Researcher: An arginine on one helix of the target, a TPM domain-containing protein from an unclassified Novosphingobium, is met by both acidic and aromatic side chains of our 74-residue minibinder.

The target sequence is: MKFRGFAGLLLGASLLMTLGCKGDADATGAPFAASTEQPSGAPLTLQGRVNDAAGALTSDAEERLTRLSEALERTTGHQLVVVTTPSLGEKTISDYTRELGNRWGIGRKGVNDGIIVLVAPRERGARIEIGKGMTEQLPDTVCSEIMEQEMVPHFRRGDYDGGLEAGVSALIARLH

The starting design is: MLRVDAYVEDGYLIVLVRHTARDGSTSAIILWYNPLEDPNAPYVLFSVVDPDTGEVRRFRLYYEDGEARLEELR

Co-folded model of the target and the binder:
Amino acid sequence: MKFRGFAGLLLGASLLMTLGCKGDADATGAPFAASTEQPSGAPLTLQGRVNDAAGALTSDAEERLTRLSEALERTTGHQLVVVTTPSLGEKTISDYTRELGNRWGIGRKGVNDGIIVLVAPRERGARIEIGKGMTEQLPDTVCSEIMEQEMVPHFRRGDYDGGLEAGVSALIARLH
Amino acid sequence: MLRVDAYVEDGYLIVLVRHTARDGSTSAIILWYNPLEDPNAPYVLFSVVDPDTGEVRRFRLYYEDGEARLEELR
């Protein structure tokens, strides 16, 4: 695909088919086979409730987000993890987030109450993924409203601290 | 189940994709695109796959008269 537009080859919101990734990278010359060079030995390692692999957050913001996630788990049992990634590579944001959630085991088995907030600054995208046990409290309309109103205005100006703090706070407010 | 919306806010093209899966899980994806990063790109093409049906839907996002337009290609 040789279309101009978003930086990078992952111009596709919610591309969930693994075979589709092979056709999306043609115009930029990115090889599809390189996406199978797995970072499986040491991809993003779960370091805690906040995993700032992109270096997009200050240490103060990491601490505040960690405390918010800890307080949520203490009061409700729900597990919320924040991730920033330096790159999605050849993956869609949906596949990337799902693979992390599955590998890290976010959410309690049988309850399905995991919450993942992921930002990919290079691809200029963000995703909130909610386990099926949370859909009454956090339907997709609420999640999208939070992203539109609380997070993206900050992200547009490079303020990932403010955007993630506002978004996580808003999500937590809907859970009490 | 799959909803795609686009608009312009403060000079940014915003694309919002919302999805509720068959198992009831939900997700929201947002993209923000600054057209000044590539002033020679008068439009953006993207595809979404409906995870429930496998249907591929193609879209063109472009500016017309200072407003974002989202056109499904068929």
């Amino acid at each position: 695909m040789k279309f101009r537009g978003f930086a990078g080859l992952l111009l596709g919101a919610s591309l969930l088919m693994t075979l589709g990734c092979k056709g999306d990278a043609d115009a930029t010359g990115a090889p599809f086979a390189a996406s199978t060079e797995q970072p499986s030995g040491a991809p993003l390692t779960l370091q805690g409730r906040v995993n700032d692999a992109a270096g997009a957050l200050t240490s103060d913001a990491e601490e505040r987000l960690t405390r918010l996630s800890e307080a949520l788990e203490r009061t409700t049992g729900h597990q919320l993890v924040v991730v920033t990634t330096p790159s999605l590579g050849e993956k869609t944001i949906s596949d990337y987030t799902r693979e992390l959630g599955n590998r890290w085991g976010i959410g309690r088995k049988g309850v399905n109450d995991g919450i993942i907030v992921l930002v990919a600054p290079r691809e200029r995208g963000a995703r909130i993924e909610i386990g099926k046990g949370m859909t009454e409290q956090l339907p997709d309309t609420v999640c999208s409203e939070i992203m539109e109103q609380e997070m993206v205005p900050h992200f547009r100006r490079g303020d990932y601290d403010g955007g993630l703090e506002a978004g996580v706070s808003a999500l937590i407010a809907r859970l009490h | 189940m799959l909803r795609v919306d686009a608009y312009v806010e403060d000079g940014y093209l915003i694309v919002l994709v919302r999805h509720t899966a068959r198992d009831g899980s939900t997700s929201a994806i947002i993209l923000w695109y600054n057209p000044l990063e590539d002033p020679n790109a008068p439009y953006v093409l993207f595809s979404v796959v409906d995870p429930d049906t496998g249907e591929v839907r193609r879209f063109r996002l472009y500016y017309e008269d200072g407003e974002a337009r989202l056109e499904e290609l068929r």

How do they fit together?

Modeller: That arginine is R156. The binder's third strand pairs backbone to backbone with the target strand running from R124 to I130, and binder W32 lies against target V152, F155 and R156. However plausible they look, all these structures and binding effects are computed, not measured. Each mutant is compared with the baseline, the best design so far.

Researcher: Binder Y12, on the second strand, rests on target R156 and hydrogen-bonds to its backbone. After Y12F, does binding go down?

Modeller: No, predicted binding stays level, so the baseline stands. F12 still rests on R156, suggesting that the ring matters more than the hydroxyl.

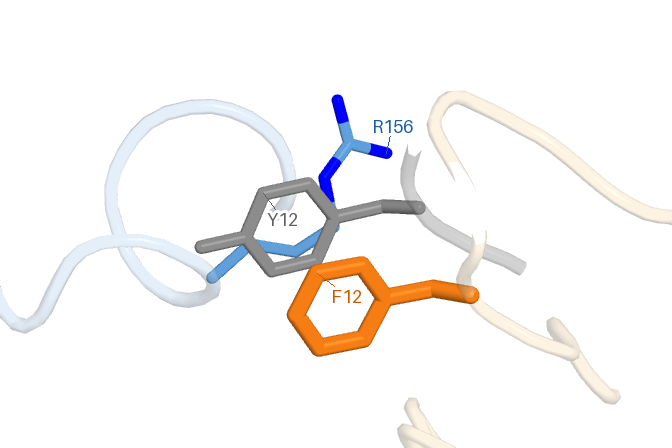
Y12F beside target R156, with the old side chain gray, the new one orange and target residues blue. Each close-up shows one of several predicted models, with close polar atoms joined by dashes; the description keeps to bonds found in a majority of the models.

Researcher: Neither V44, on the fourth strand, nor loop residue P51 steadily touches the target. Are the swaps V44Y and P51V beneficial together?

Modeller: No, they are inconsequential in the prediction and are dropped. The pose shifts and Y44 reaches target L19 without evident benefit, while V51 makes no lasting contact.

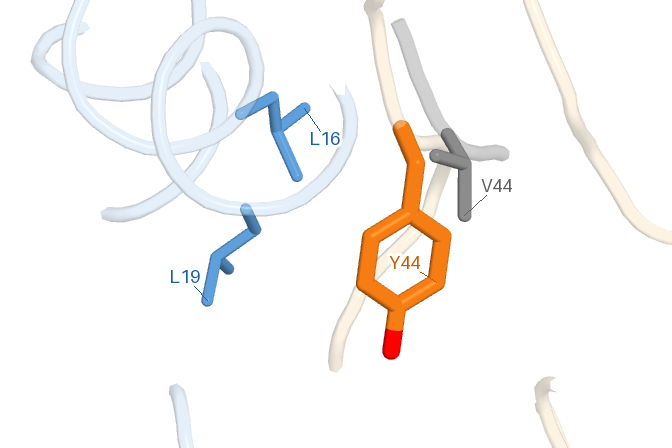
V44Y near target L16 and L19, with the old binder laid onto the new pose.

Researcher: Back at Y12, against target R156, does Y12W weaken or strengthen the association?

Modeller: It strengthens the modelled association and becomes the baseline. W12 lies on R156, and binder E9 trades its hydrogen bond with that arginine's backbone for a salt bridge. The broader ring probably covers the flat, charged end of the arginine better.

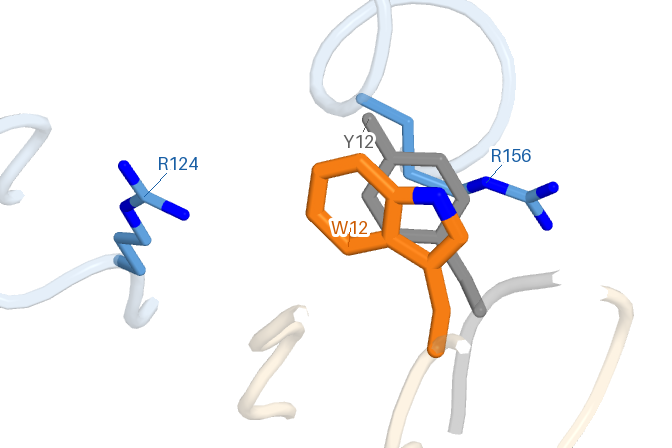
Y12W with target R124 and R156.

Researcher: On the pairing strand, T26 touches target T135 and D140 and hydrogen-bonds to the L138 backbone, while I29 rests on target I93 and R127. Is T26V with I29T a gain or a loss?

Modeller: A predicted gain, and both are kept. In a shifted pose, V26 gives up the L138 bond but adds packing on I130 and P139, and T29 hydrogen-bonds to R127. Each side chain plausibly suits its neighbours better, though the credit cannot be divided.

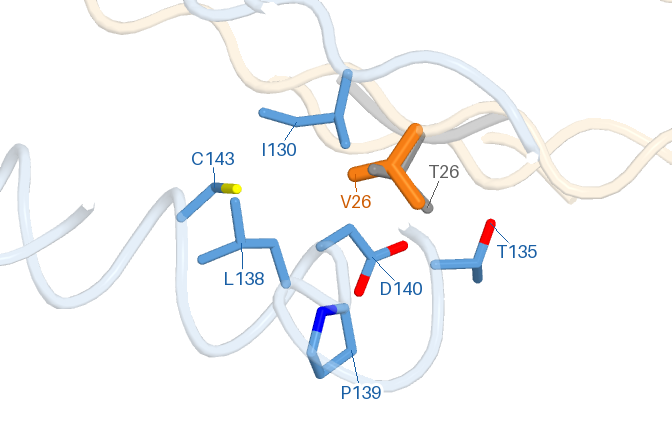
T26V among target I130, T135, L138, P139 and D140.

Researcher: On the same strand, S27 hydrogen-bonds to target R127, and L31 grazes target R124 and G125. Does S27P with L31Y give better affinity?

Modeller: No, far poorer predicted affinity, so both are discarded. Y31 reaches target L15, M17 and G125, but P27 loses the R127 bond, the pose moves, and binder V26 loses its backbone pairing with target I130. Proline lacks an amide hydrogen and suits strands poorly, making it the likelier culprit.

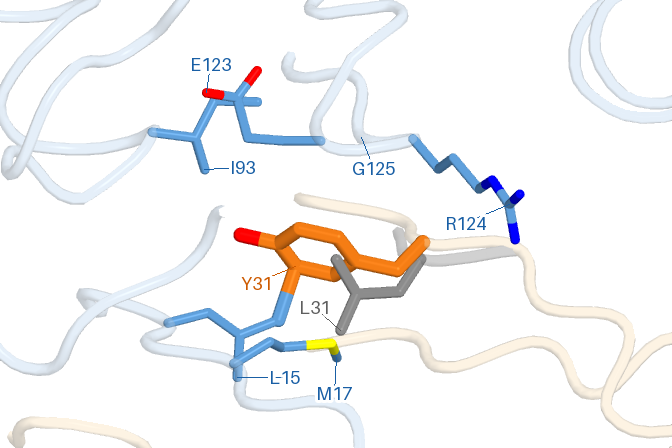
L31Y near target L15, M17 and G125, with the old binder laid onto the new pose.

Researcher: Y7, on the first strand, packs against target E148 and hydrogen-bonds to it, while loop residue D38 has no steady partner. How do Y7S and D38N affect recognition?

Modeller: Modelled recognition improves, and both join the baseline. S7 keeps the E148 bond without the ring, and N38 has no steady partner either. The binder adopts a different pose, and these contacts do not explain the gain.

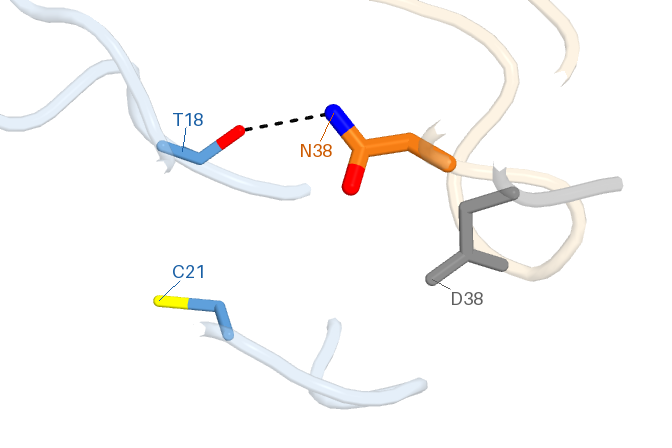
D38N near target T18 and C21, with the old binder laid onto the new pose.

Researcher: A28 pairs with the backbone of target I128 and sits against C143 and S144, while loop residue A41 brushes target G29. After A28D with A41L, does binding go down?

Modeller: Yes, predicted binding falls sharply, and neither is kept. No reliable pose emerges, so new contacts cannot be read. A carboxylate forced into the tight space near target D140 is a plausible cause, though A41L may contribute.

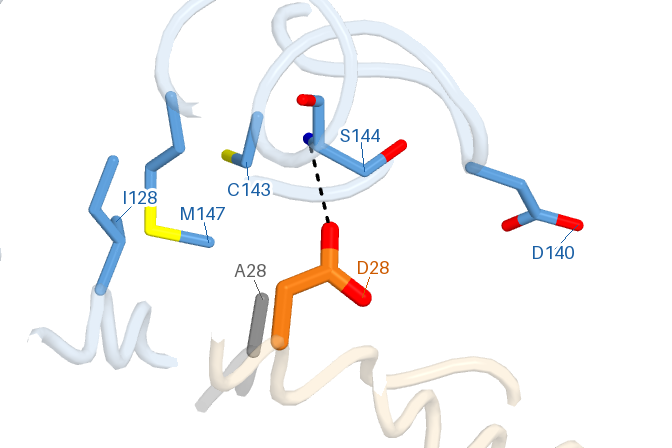
A28D with target I128, D140, C143 and S144.

Researcher: W12 now touches target R124 and R156, and V26 touches target I130, T135 and D140. Is W12F with V26T beneficial?

Modeller: No, the pair is predicted to be detrimental, and the baseline stays. F12 reaches only R156, while T26 regains the L138 bond but loses its packing on I130. Either loss could matter, and both fit the earlier gains at these positions.

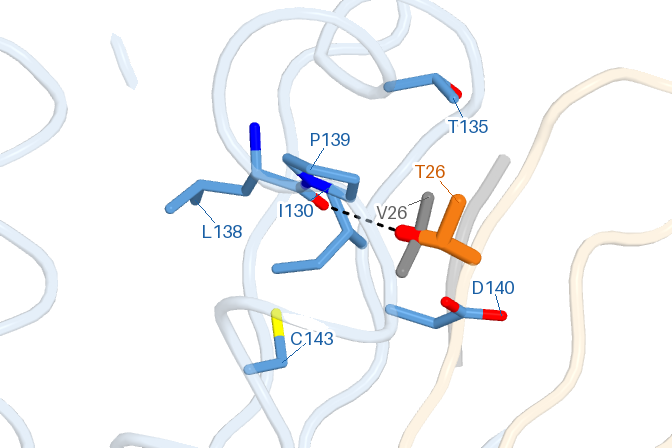
V26T among target I130, T135, L138 and D140.

Researcher: A41 only skims target G29 from its loop. Does A41P weaken or strengthen the association?

Modeller: Neither, as modelled, so alanine stays. The pose shifts and P41 has no steady contact, suggesting that this position contributes little.

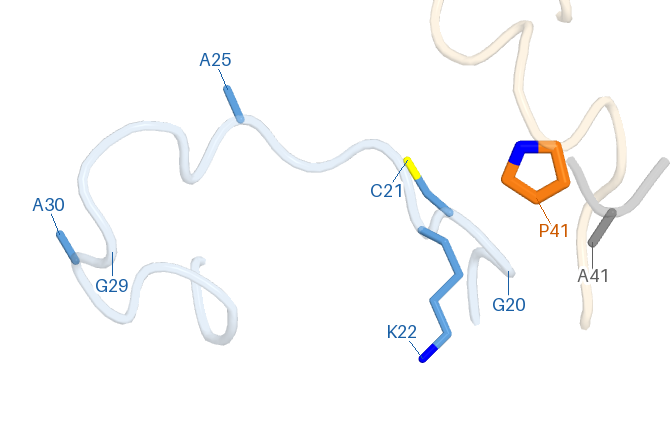
A41P near target K22, A25 and G29.

Researcher: E9, on the first strand, forms a salt bridge and a backbone hydrogen bond with target R156 but lies against the like-charged E148. Is E9Y a gain or a loss?

Modeller: Seemingly a wash in the prediction, so it is dropped. Y9 packs on target P153 and R156 in a shifted pose. New packing and relief of repulsion may just offset the lost bonds.

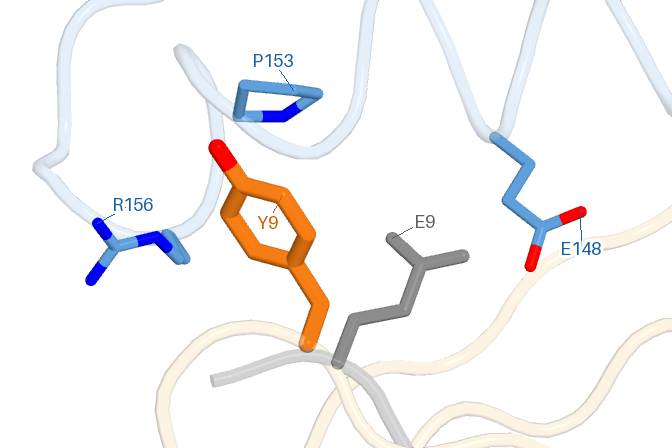
E9Y with target E148, P153 and R156.

Researcher: I30 pairs with the backbone of target A126, and its side chain meets A126, M147, E148 and V152. Does I30V give better affinity?

Modeller: Yes, better predicted affinity, and it enters the baseline. V30 keeps those contacts except E148, and as the pose shifts, binder R18 gains a salt bridge with target D140. The shorter side chain may let the binder settle more comfortably against the helix.

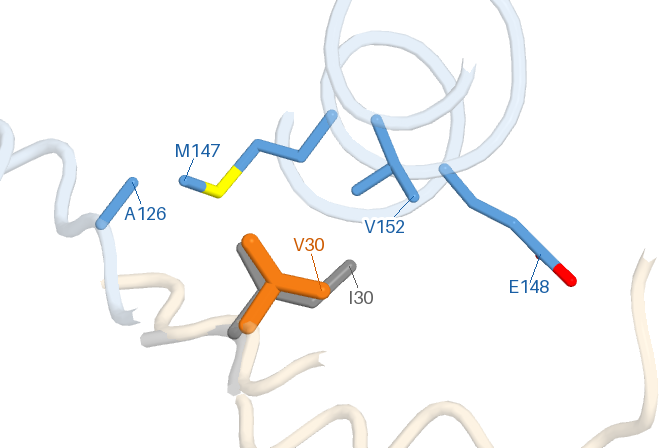
I30V among target A126, M147, E148 and V152.

Researcher: D23, in the loop before the pairing strand, makes only glancing contact with target K132. What does D23W do to recognition?

Modeller: Predicted recognition suffers badly, so aspartate stays. W23 gains no real contact, while binder T20 and G24 lose their backbone hydrogen bonds to target D140 and T135, respectively. Aspartate often stabilises turns, and may hold these neighbours in place.

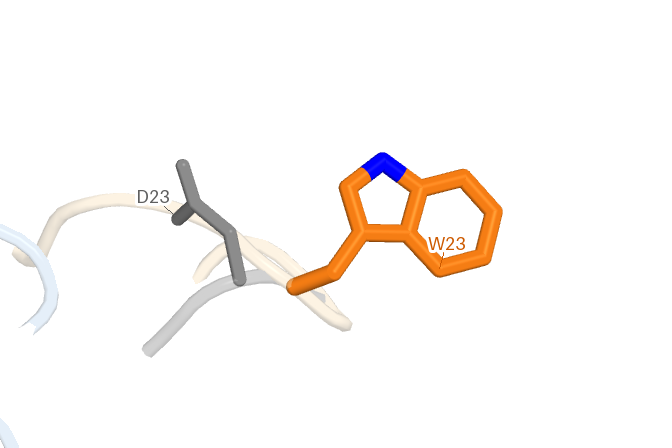
D23W, with no target residue close enough to be drawn.

Researcher: E9 now just sits near the like charge of target E148, and Y33, on the pairing strand, rests on target L19. After E9L with Y33Q, does binding go down?

Modeller: No, computed binding stays level, and neither is kept. The pose shifts, L9 packs on target V152, P153 and R156, and Q33 hydrogen-bonds to the target E123 backbone. As with tyrosine, extra packing at position 9 brings no evident advantage.

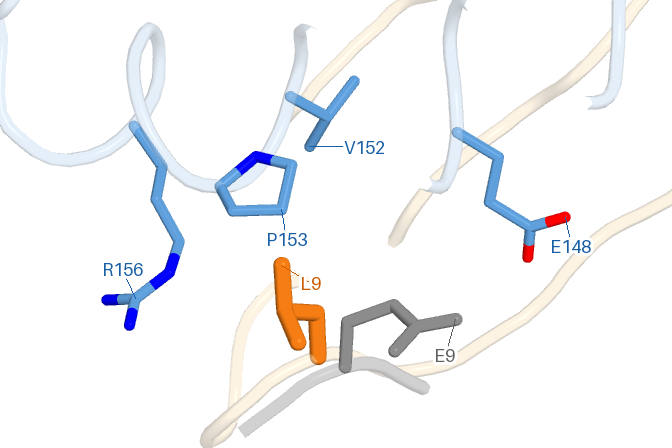
E9L with target E148, V152, P153 and R156.

Researcher: A28 still pairs with target I128 and touches C143, while A41 now grazes target K22. Is A28N with A41R beneficial?

Modeller: No, it is detrimental in the prediction and is set aside. R41 reaches target T28, and N28 presses on target D140, C143 and S144. The pose shifts, and binder R18 loses its salt bridge and T20 its backbone bond to D140. Crowding at position 28 would fit the aspartate result too, but both mutants also change position 41.

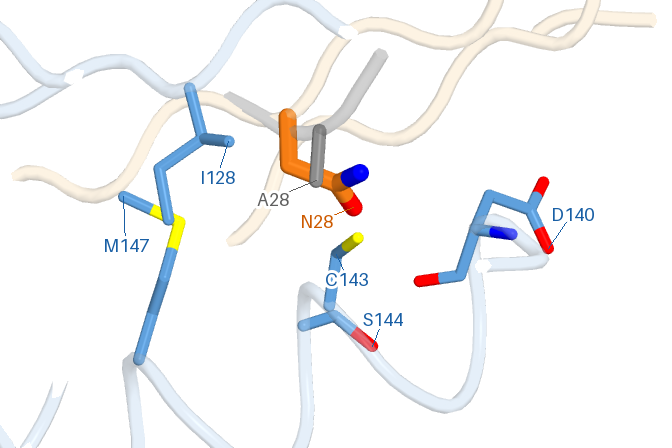
A28N among target I128, D140, C143 and S144.

Researcher: L45, on the fourth strand, hardly reaches target M17. Does L45V weaken or strengthen the association?

Modeller: It is predicted to do neither, so leucine stays. The pose shifts and V45 has no steady partner, but there was probably little to lose.

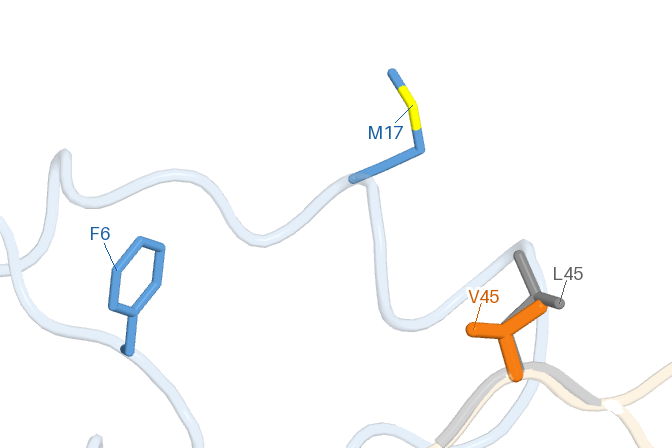
L45V near target F6 and M17.

Researcher: Y33 rests on target L19. Is Y33H a gain or a loss?

Modeller: Seemingly neither, as computed, and the baseline is unchanged. H33 lets go of L19, so that contact appears dispensable, as the glutamine mutant also suggests.

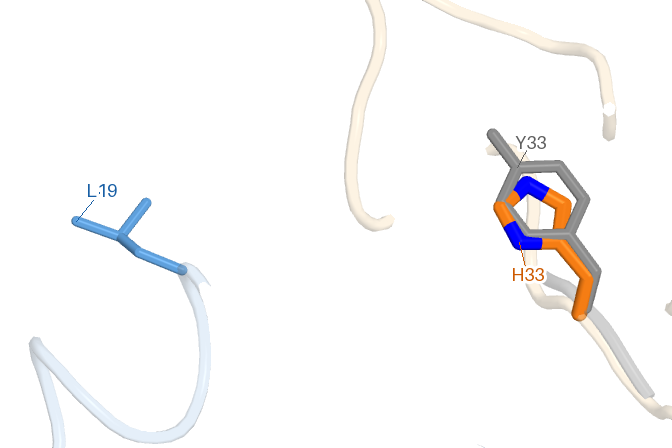
Y33H beside target L19.

Researcher: V26 pairs with the backbone of target I130 and packs on I130, T135 and D140. Does V26N give better affinity?

Modeller: No, poorer predicted affinity, so valine stays. N26 keeps the pairing, touches target P139 and hydrogen-bonds to the L138 backbone, but loses T135. The pose shifts, and binder T20 loses its backbone bond to D140. As with threonine, a polar bond here seems a poor substitute for nonpolar packing.

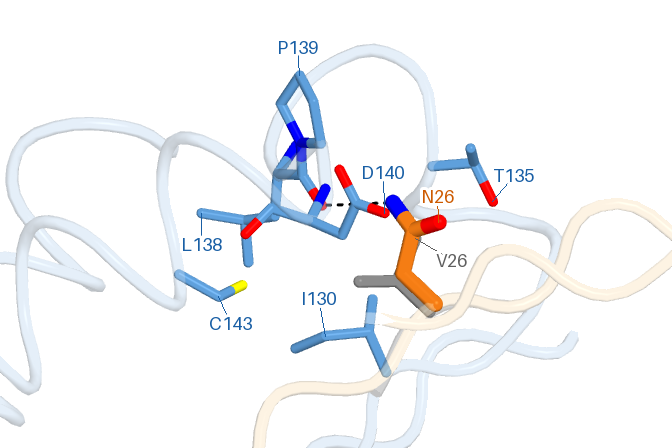
V26N among target I130, T135, L138, P139 and D140.

Researcher: Which design is best overall?

Modeller: The one carrying Y7S, Y12W, T26V, I29T, I30V and D38N. Its predicted binding is far better than the starting design's, with a confidently modelled interface.

Its sequence is: MLRVDASVEDGWLIVLVRHTARDGSVSATVLWYNPLENPNAPYVLFSVVDPDTGEVRRFRLYYEDGEARLEELR

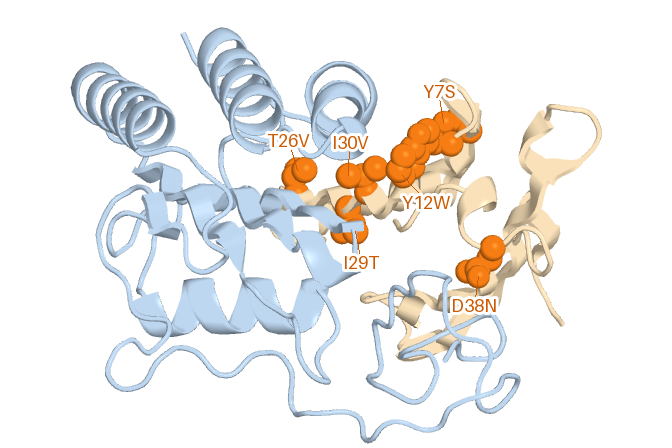
The final complex, with the target pale blue, the binder pale orange and side chains that differ from the start as orange spheres.

Researcher: What does this target want from a binder?

Modeller: The predictions favor an unbroken strand, with binder positions 26, 28, 30 and 32 pairing with target I130, I128, A126 and R124. Along it they favor valine at 26, probably tiny alanine at 28 against target C143, and valine over isoleucine at 30 against target M147 and V152. Tryptophan at 12 is preferred beside target R156, which binder W32 and D10 also engage, though those two go unvaried.

Polar side chains complete the modelled interface: binder S27 and T29 bond to target R127, binder R18 and T20 to target D140, and binder S7 to target E148.

The predictions argue against polar residues at 26 and tryptophan in place of the loop aspartate at 23. Less certainly, since those swaps come in pairs, they disfavor proline at 27 and larger polar or charged residues at 28. Extra packing at 9 or 44 offers no apparent gain.